# An antibody Fv against a Desulfovibrionaceae addiction module antidote protein

Target sequence: MSKELRGAVPFDEGMADMYRKNPEMAAGMLNQCLEDGDAEMLLVTLRQIAKAFGGVSHVAEMAGLSETSLYRTLSRNGNPNLKTLMSISNVIGMRLAFVPKTPSSARP

Starting Fv: VH: EVKLVESGGGLVQPGGSLKLSCATSGFTFSSDKMYWVRQNSEKRLEWVAFINSNGSKTFYADIVKGRFTISRDNAKNTLYLQMSRLKSEDTAMYYCTRIGLSYDKEEGDYKLHEDWGQGTLVTVSA VL: DIQMTQTTSSLSASLGDRVTISCRASQDIYGFINWYQQKPDGTVKLLIFYAIFLYSGVPSRFSGSGSGTDYSLTISNLEQEDIATYFCQQTNRRPRTFGGGTKLEIL

Modelled complex:
């Protein structure tokens, strides 16, 4: 076991390293953000994944999207559209899916 | 300084109701996700309920679903837990917790924050 | 629900020792695990998040490790203030369940 990360690693860079090594963690984080309706964390997570793949400019090139559009969408107040999410997902080896909610009880 | 102060605990009979409050300061409450977590007399921690920053999403542990309601008042920086049809197994210390993400301008990066209050005791007994 | 098991409910160690507290999940949690310290006065603090990241302000003698279903918290160079109960919590899916805790005493 090599040394663990010690509080000095920037959050984005540390998380990008984790996502590159663990695609399931990246998918899990994206899905939790969507479940929570947490738009800021969703954008942060997408930026971390883009950083793991060589930055926003690189991901835009790989996804066939304009760099300006992708940069604006992944900014603090961005709102990625479905096309953008699908393109980023393909670049990181994922796909979007709808999963039925589990009923907790009989509901109207 | 971040502060989370729970209140509203006390002794209540089975079947009764109680409303807990968590008064917060020292952070942007309206930007943060909030949780209730409880610790019973055997020191076991149980996740109870979640509410997102604007209150549009809530989730409950199955054992409290339908009996407890989490809510927030972002204008008053206060989190609430309305408890109804209380049972003896609801006896616990109830903690308010926050999970937040803040931007550090000087490092150009985000920081994760998680803080817990000191708790308020709810005792349900006949 | 995902069950979190800390098989060691208490342990004793000497100042300066290195201890490891284990936590096992009933299914893969993909590194979605937090570690908490609860002091005797009841105060709870986050130590480690996402299995390996040290929370801000936590001494570097704390570290986390593991993958899959098996995770550990390691405390090096034990100090008197490390007397506490340590809990793991999976954050992979709701409810975000806790382990039963491991109480650490220093001889």
């Amino acid at each position: 076991m090599s040394k663990e990360l010690r509080g000095a690693v920037p959050f984005d860079e540390g998380m990008a390293d984790m996502y590159r090594k663990n695609p399931e963690m990246a998918a899990g984080m994206l899905n939790q953000c969507l479940e929570d309706g947490d738009a800021e964390m969703l954008l942060v997570t997408l930026r971390q994944i883009a950083k793991a793949f060589g930055g926003v400019s690189h991901v835009a090139e790989m996804a066939g999207l304009s760099e300006t559009s992708l940069y604006r969408t992944l900014s603090r107040n961005g709102n990625p559209n479905l096309k953008t999410l699908m393109s980023i997902s393909n670049v990181i080896g994922m796909r979007l899916a709808f999963v039925p909610k589990t009923p907790s009880s009989a509901r109207p | 300084e971040v502060k989370l102060v729970e209140s509203g605990g006390g002794l209540v009979q089975p079947g009764g109701s109680l409303k807990l409050s968590c008064a917060t300061s020292g952070f942007t409450f309206s930007s943060d996700k909030m949780y209730w977590v409880r610790q019973n007399s055997e020191k076991r921690l149980e996740w109870v309920a979640f509410i997102n920053s604007n209150g549009s999403k809530t989730f409950y542990a199955d054992i409290v679903k339908g009996r407890f309601t989490i809510s927030r008042d972002n204008a008053k920086n206060t989190l609430y837990l309305q408890m109804s049809r209380l049972k003896s197994e609801d006896t616990a210390m109830y903690y308010c917790t926050r999970i937040g993400l803040s931007y550090d301008k000087e490092e150009g990066d985000y920081k994760l924050h998680e803080d817990w209050g000191q708790g308020t005791l709810v005792t349900v007994s006949a | 629900d995902i069950q979190m098991t800390q098989t060691t409910s208490s342990l004793s160690a000497s100042l300066g020792d290195r201890v490891t507290i284990s936590c096992r999940a009933s299914q893969d949690i993909y590194g979605f695990i937090n570690w908490y310290q609860q002091k005797p006065d009841g105060t709870v603090k986050l130590l480690i998040f996402y299995a390996i990241f040290l929370y801000s302000g936590v001494p570097s003698r704390f570290s986390g490790s593991g993958s899959g279903t098996d995770y550990s918290l390691t405390i090096s160079n034990l100090e008197q203030e490390d007397i506490a109960t340590y809990f793991c919590q999976q954050t992979n899916r709701r409810p975000r369940t806790f382990g039963g805790g491991t109480k650490l005493e220093i001889l």

The site on the antidote protein had a hydrophobic helical face, including Phe11, Met15, Met18, Met25 and Met29, which the light chain covered. The heavy chain met an acidic stretch at target Glu35, Asp36 and Asp38, and its CDR-H3 reached target Pro10 to Asp12, Met41, Val44 and Arg47.

All structures and outcomes here were computed from models of the interface, not measured. Numbering runs sequentially along each chain, and residues not marked heavy or light are the target's. Each variant was compared with its parent, the best design up to that point.

## CDR-H2 and the Met41 patch

Variant 1 combined heavy N52S, L101F and Y103H, and likely lost to the parent on binding. Heavy Asn52 had hydrogen-bonded to the backbone of Asp36, which the shorter serine only grazed. Heavy Phe101 lay against Met41 as leucine had, heavy 103 stayed at the fringe of Arg76, and the pose moved. The missing hydrogen bond was a plausible cause.

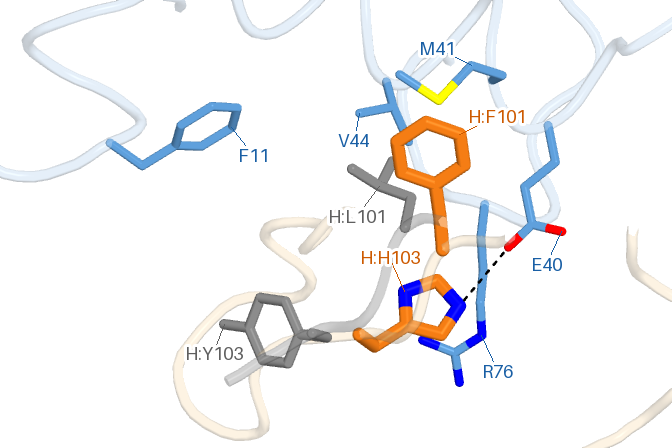
Heavy L101F and Y103H with target Phe11, Glu40, Met41, Val44 and Arg76; old side chains are gray, new ones orange and target residues blue. These views use one predicted model apiece and draw its polar contacts as dashes; a bond that most other predictions lack is treated as absent in the text.

Variant 2, with heavy N52R and L101F and light Y30K, seemed to hurt predicted binding. Heavy Arg52 bonded to the backbone of Gly37 instead of Asp36, and light 30 gave up its packing on Glu24. Heavy Phe101 spread onto Glu40, Val44 and Arg76, but in the altered pose heavy Lys33 lost its salt bridge to Asp36 and heavy Asp109 its bond to the Phe11 backbone. The added contacts apparently did not repay these losses.

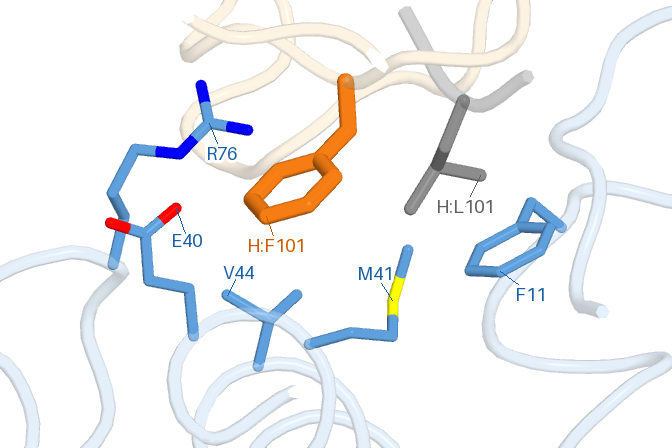
Heavy L101F with target Phe11, Glu40, Met41, Val44 and Arg76.

## The acidic stretch and the ends of the site

Variant 3 carried heavy K33H, K57Y and D109I, which were predicted to destabilize the complex severely. No reliable pose emerged. In the parent, heavy Lys33 formed salt bridges with Asp36 and Asp38, heavy Lys57 rested on Asp36, and heavy Asp109 bonded to the backbone of Phe11 and Asp12. Histidine is mostly uncharged and isoleucine has no polar side chain, so two separate anchors may have gone at once.

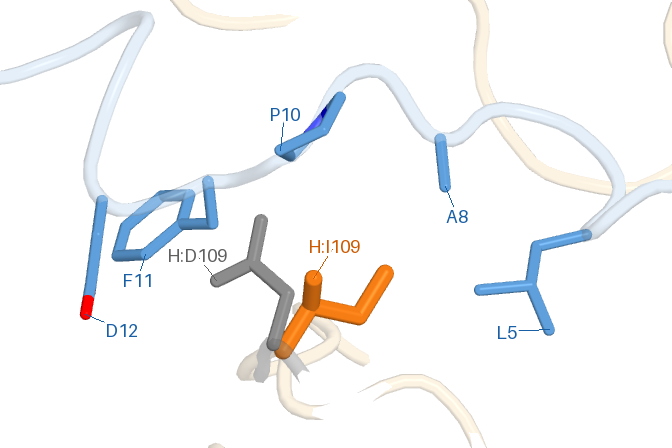
Heavy D109I with target Leu5, Ala8, Pro10, Phe11 and Asp12.

In variant 4, heavy F50R with light Y30F and F53D was expected to lower affinity sharply. This variant could not be placed with confidence either. Heavy Phe50 had packed on Asp36, light Tyr30 on Glu24, and light Phe53 on Gly14, Met15 and Met18. A carboxylate against methionines is probably costly, though that change was not tested alone.

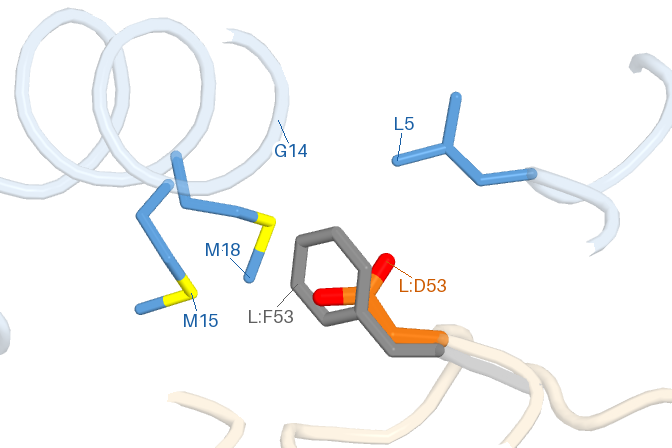
Light F53D, with the variant laid onto the parent's pose, beside target Leu5, Gly14, Met15 and Met18.

Variant 5 brought heavy K57R, G108K and Y110E, and likely won on binding. Where lysine had only packed on Asp36, heavy Arg57 also hydrogen-bonded to the backbone of Leu34 and Glu35, a job suited to its broad guanidinium group. Heavy Glu110 kept tyrosine's contact with Val44, reached Phe11, and replaced packing on Arg47 with a salt bridge. Heavy 108 had no lasting contact before or after. The pose adjusted, and all three changes passed into the new parent.

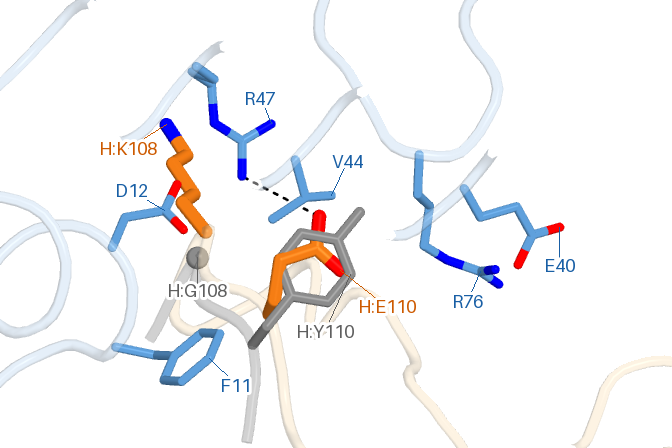
Heavy Y110E and G108K with target Phe11, Asp12, Glu40, Val44, Arg47 and Arg76.

Variant 6, with heavy F50K, F59V and D109R, seemed to hurt predicted binding badly and gave no dependable pose. It removed the rings that lay on Asp36 and Glu35. Arginine at heavy 109 might have looked a better neighbour for Asp12, but it cannot accept hydrogen bonds from backbone amides as aspartate can.

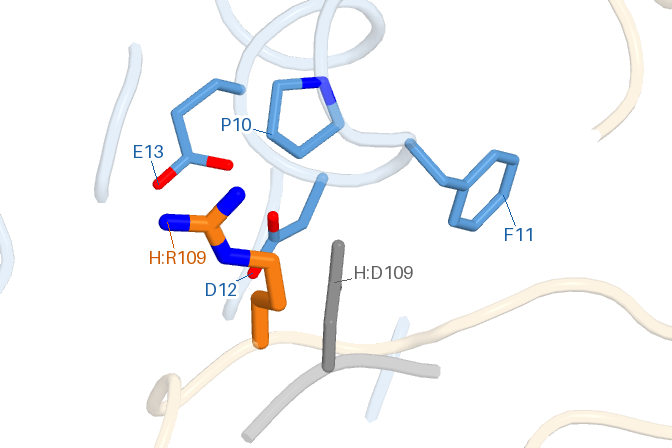
Heavy D109R with target Pro10, Phe11, Asp12 and Glu13.

Variant 7 paired heavy K33M with R57K, and the modelled complex was strongly destabilized. Its pose was too uncertain to show contacts. Methionine resembles lysine in shape but cannot form salt bridges with Asp36 and Asp38. Because the starting design had managed with lysine at heavy 57, suspicion fell mainly on the lost charge at heavy 33.

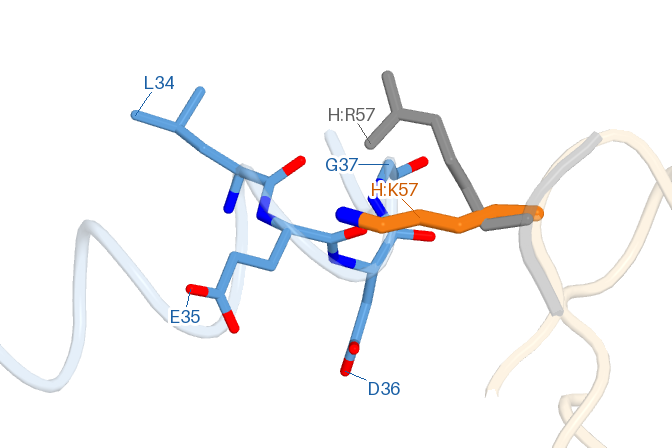
Heavy R57K, with the variant laid onto the parent's pose, beside target Leu34, Glu35, Asp36 and Gly37.

In variant 8, heavy N52Y with light G31Y and I52Y was expected to reduce affinity greatly. Light Tyr31 packed on Met18, Asn22 and Met25, where glycine had hardly reached, while light 52 remained peripheral. Heavy Tyr52 traded the Asp36 backbone bond for packing on Asp38. The binder moved, and although heavy Arg57 picked up a bond to Asp36, heavy Lys33 and Phe50 lost their hold on it.

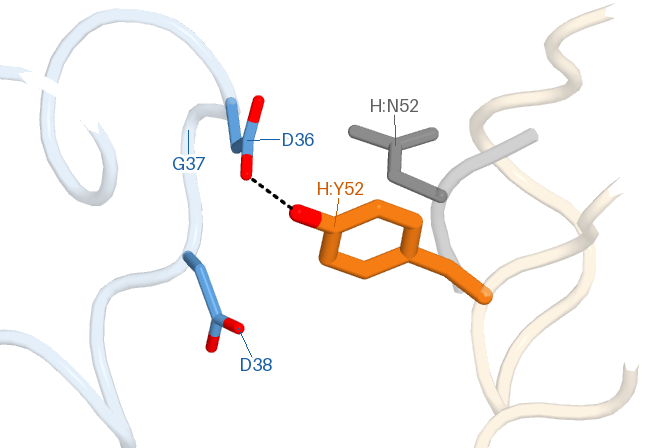
Heavy N52Y with target Asp36, Gly37 and Asp38.

## CDR-H3 and CDR-L3

Variant 9, with heavy E110Y and light N92F, likely tied with the parent on binding. Heavy Tyr110 still packed on Phe11 and Val44 but lacked the salt bridge to Arg47. Light 92 bonded to Gln32 through its own backbone, so that contact survived the new side chain.

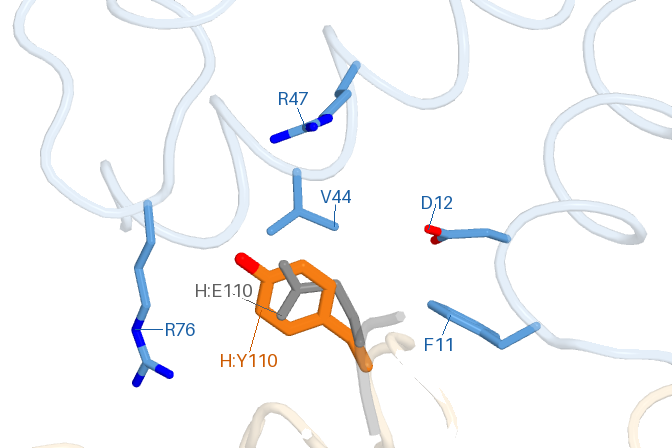
Heavy E110Y with target Phe11, Asp12, Val44, Arg47 and Arg76.

Variant 10 joined heavy E110Y to light N92Y, which seemed not to matter for predicted binding. Again the salt bridge went and the bond to Gln32 stayed, while light Phe32 gained packing on Gly28 and Gln32. The two ties suggested that the Arg47 salt bridge was dispensable, unless the rings at light 92 compensated. The parent was kept.

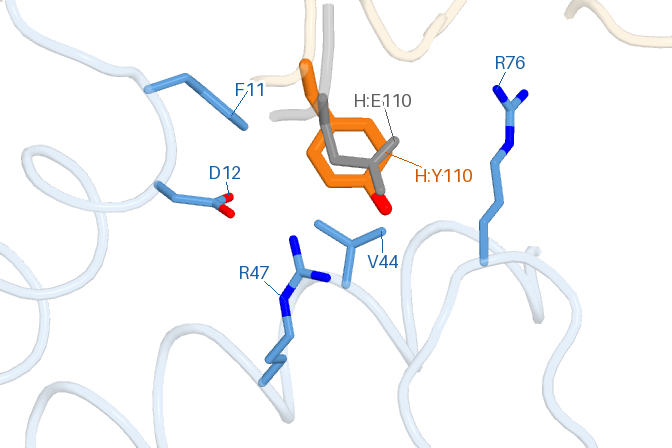
Heavy E110Y beside target Phe11, Asp12, Val44, Arg47 and Arg76.

Variant 11 combined heavy D109V and E110Y with light Y50I, and was computed to destabilize the complex greatly. Heavy Val109 retained only Pro10, losing the backbone bonds to Phe11 and Asp12. Light Ile50 kept Met15 and met Met18, but left Phe11 and Met29. As the pose changed, heavy Tyr110 turned to Arg76. Since E110Y had been tolerated before, the other changes were the likelier causes.

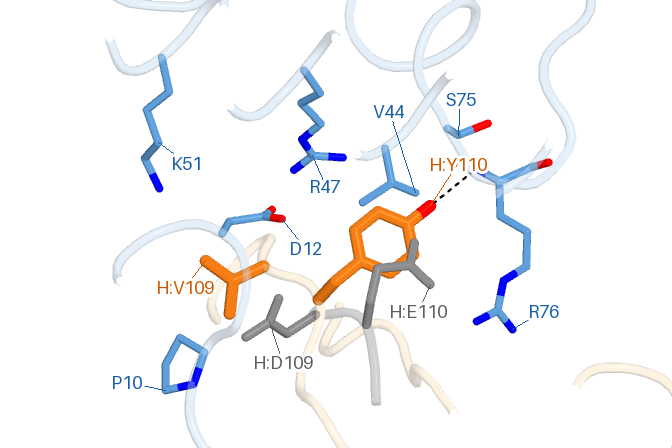
Heavy E110Y and D109V with target Pro10, Asp12, Val44, Arg47, Lys51, Ser75 and Arg76.

In variant 12, heavy F50L and F59G with light N92Q were expected to lower affinity substantially. Heavy 50 and 59 left Asp36 and Glu35 for the target's tail near Pro108, and light 92 lost its bond to Gln32. New salt bridges formed to Arg107, but heavy Lys33 and Asn52 let go of Asp36. The heavy-chain rings may have been holding that polar network in position.

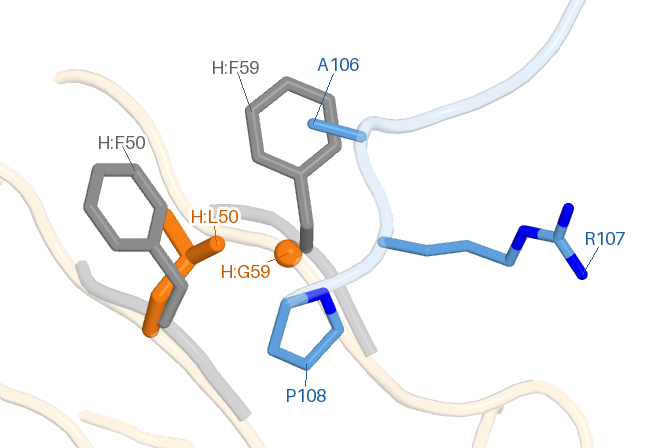
Heavy F59G and F50L, with the parent laid onto the new pose, beside target Ala106, Arg107 and Pro108.

## CDR-L1 and the heavy-chain contacts

Variant 13, with heavy L101V and light G31L, likely beat the parent on binding. Heavy Val101 kept Met41 and added Glu40. Light Leu31 packed on Met18, Asn22 and Met25, plausibly filling hydrophobic space that glycine left empty. Tyrosine had reached the same residues in variant 8, but here the pose and the hold on Asp36 survived. Some packing was lost, including heavy Phe59 on Glu35. Neither change was isolated, and both entered the new parent.

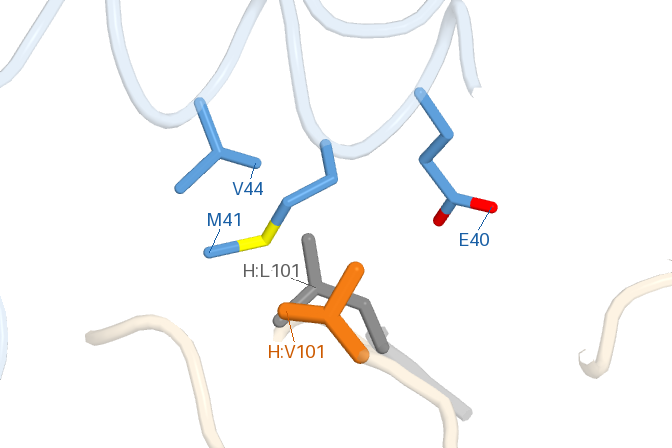
Heavy L101V with target Glu40, Met41 and Val44.

Variant 14, with light Y30K and F32H, seemed to hurt predicted binding severely. Light Lys30 only brushed Glu24, despite their opposite charges. Light Phe32 had covered Met25, Gly28 and Met29, whereas the smaller, more polar histidine kept just Met25. The binder shifted, and heavy Asp109 lost its bond to Phe11. This helix appeared to prefer broad nonpolar cover.

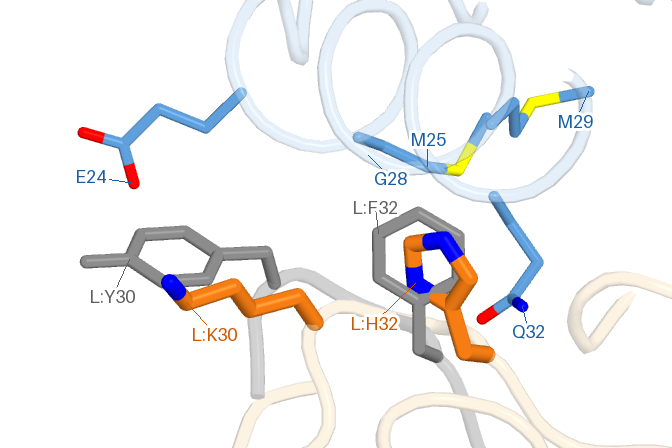
Light F32H and Y30K with target Glu24, Met25, Gly28, Met29 and Gln32.

Variant 15 carried heavy K33Y and R57L with light R94N, and was predicted to destabilize the complex heavily. Heavy Tyr33 hydrogen-bonded to Asp38 in place of lysine's salt bridges, and heavy Leu57 packed on Asp38 without arginine's backbone bonds. Light Asn94 lost the salt bridges to Glu35 and Asp36. Removing so much positive charge from the acidic stretch probably explained the displaced pose.

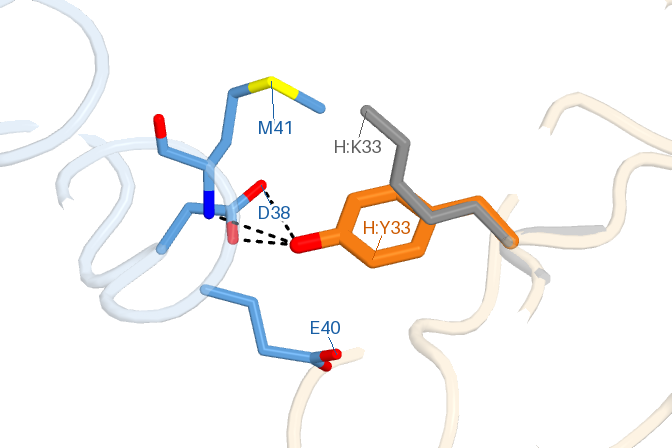
Heavy K33Y, with the parent laid onto the new pose, beside target Asp38, Glu40 and Met41.

## What the target favors

The best design was variant 13, carrying heavy K57R, L101V, G108K and Y110E and light G31L. It had a confidently modelled interface and was predicted to bind far better than the starting Fv.

Final Fv: VH: EVKLVESGGGLVQPGGSLKLSCATSGFTFSSDKMYWVRQNSEKRLEWVAFINSNGSRTFYADIVKGRFTISRDNAKNTLYLQMSRLKSEDTAMYYCTRIGVSYDKEEKDEKLHEDWGQGTLVTVSA VL: DIQMTQTTSSLSASLGDRVTISCRASQDIYLFINWYQQKPDGTVKLLIFYAIFLYSGVPSRFSGSGSGTDYSLTISNLEQEDIATYFCQQTNRRPRTFGGGTKLEIL

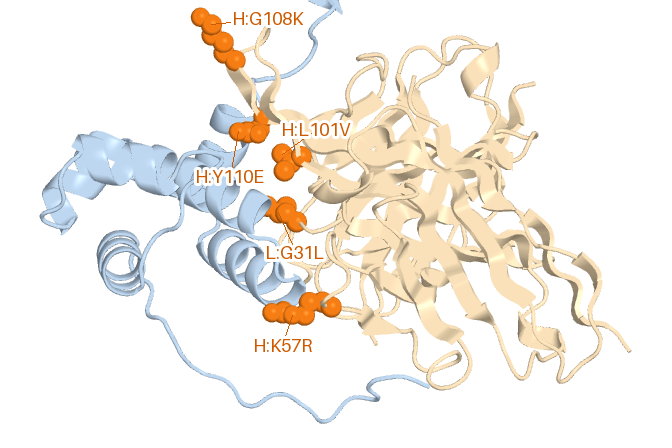
The whole final complex, with the target pale blue, the binder pale orange and side chains that differ from the start as orange spheres.

Because changes came in groups, preferences at single positions remain inferences. Around target Glu35 to Asp38, the predictions favored positive side chains at heavy 33, heavy 57 and light 94, supported by heavy Asn52 and the ring of heavy Phe50. At the backbone of Phe11 and Asp12 they favored heavy Asp109, despite the like charge nearby.

On the methionine-rich face they favored aromatics at light 30, 32, 50 and 53 and leucine at light 31, with a compact hydrophobic residue at heavy 101 against Met41. Heavy 110 accepted glutamate or tyrosine, and light 92 accepted asparagine or an aromatic. The predictions argued against removing positive charge near Asp36, putting polar groups on the methionines, and gaining new contacts at the expense of the anchors on Asp36 and Phe11.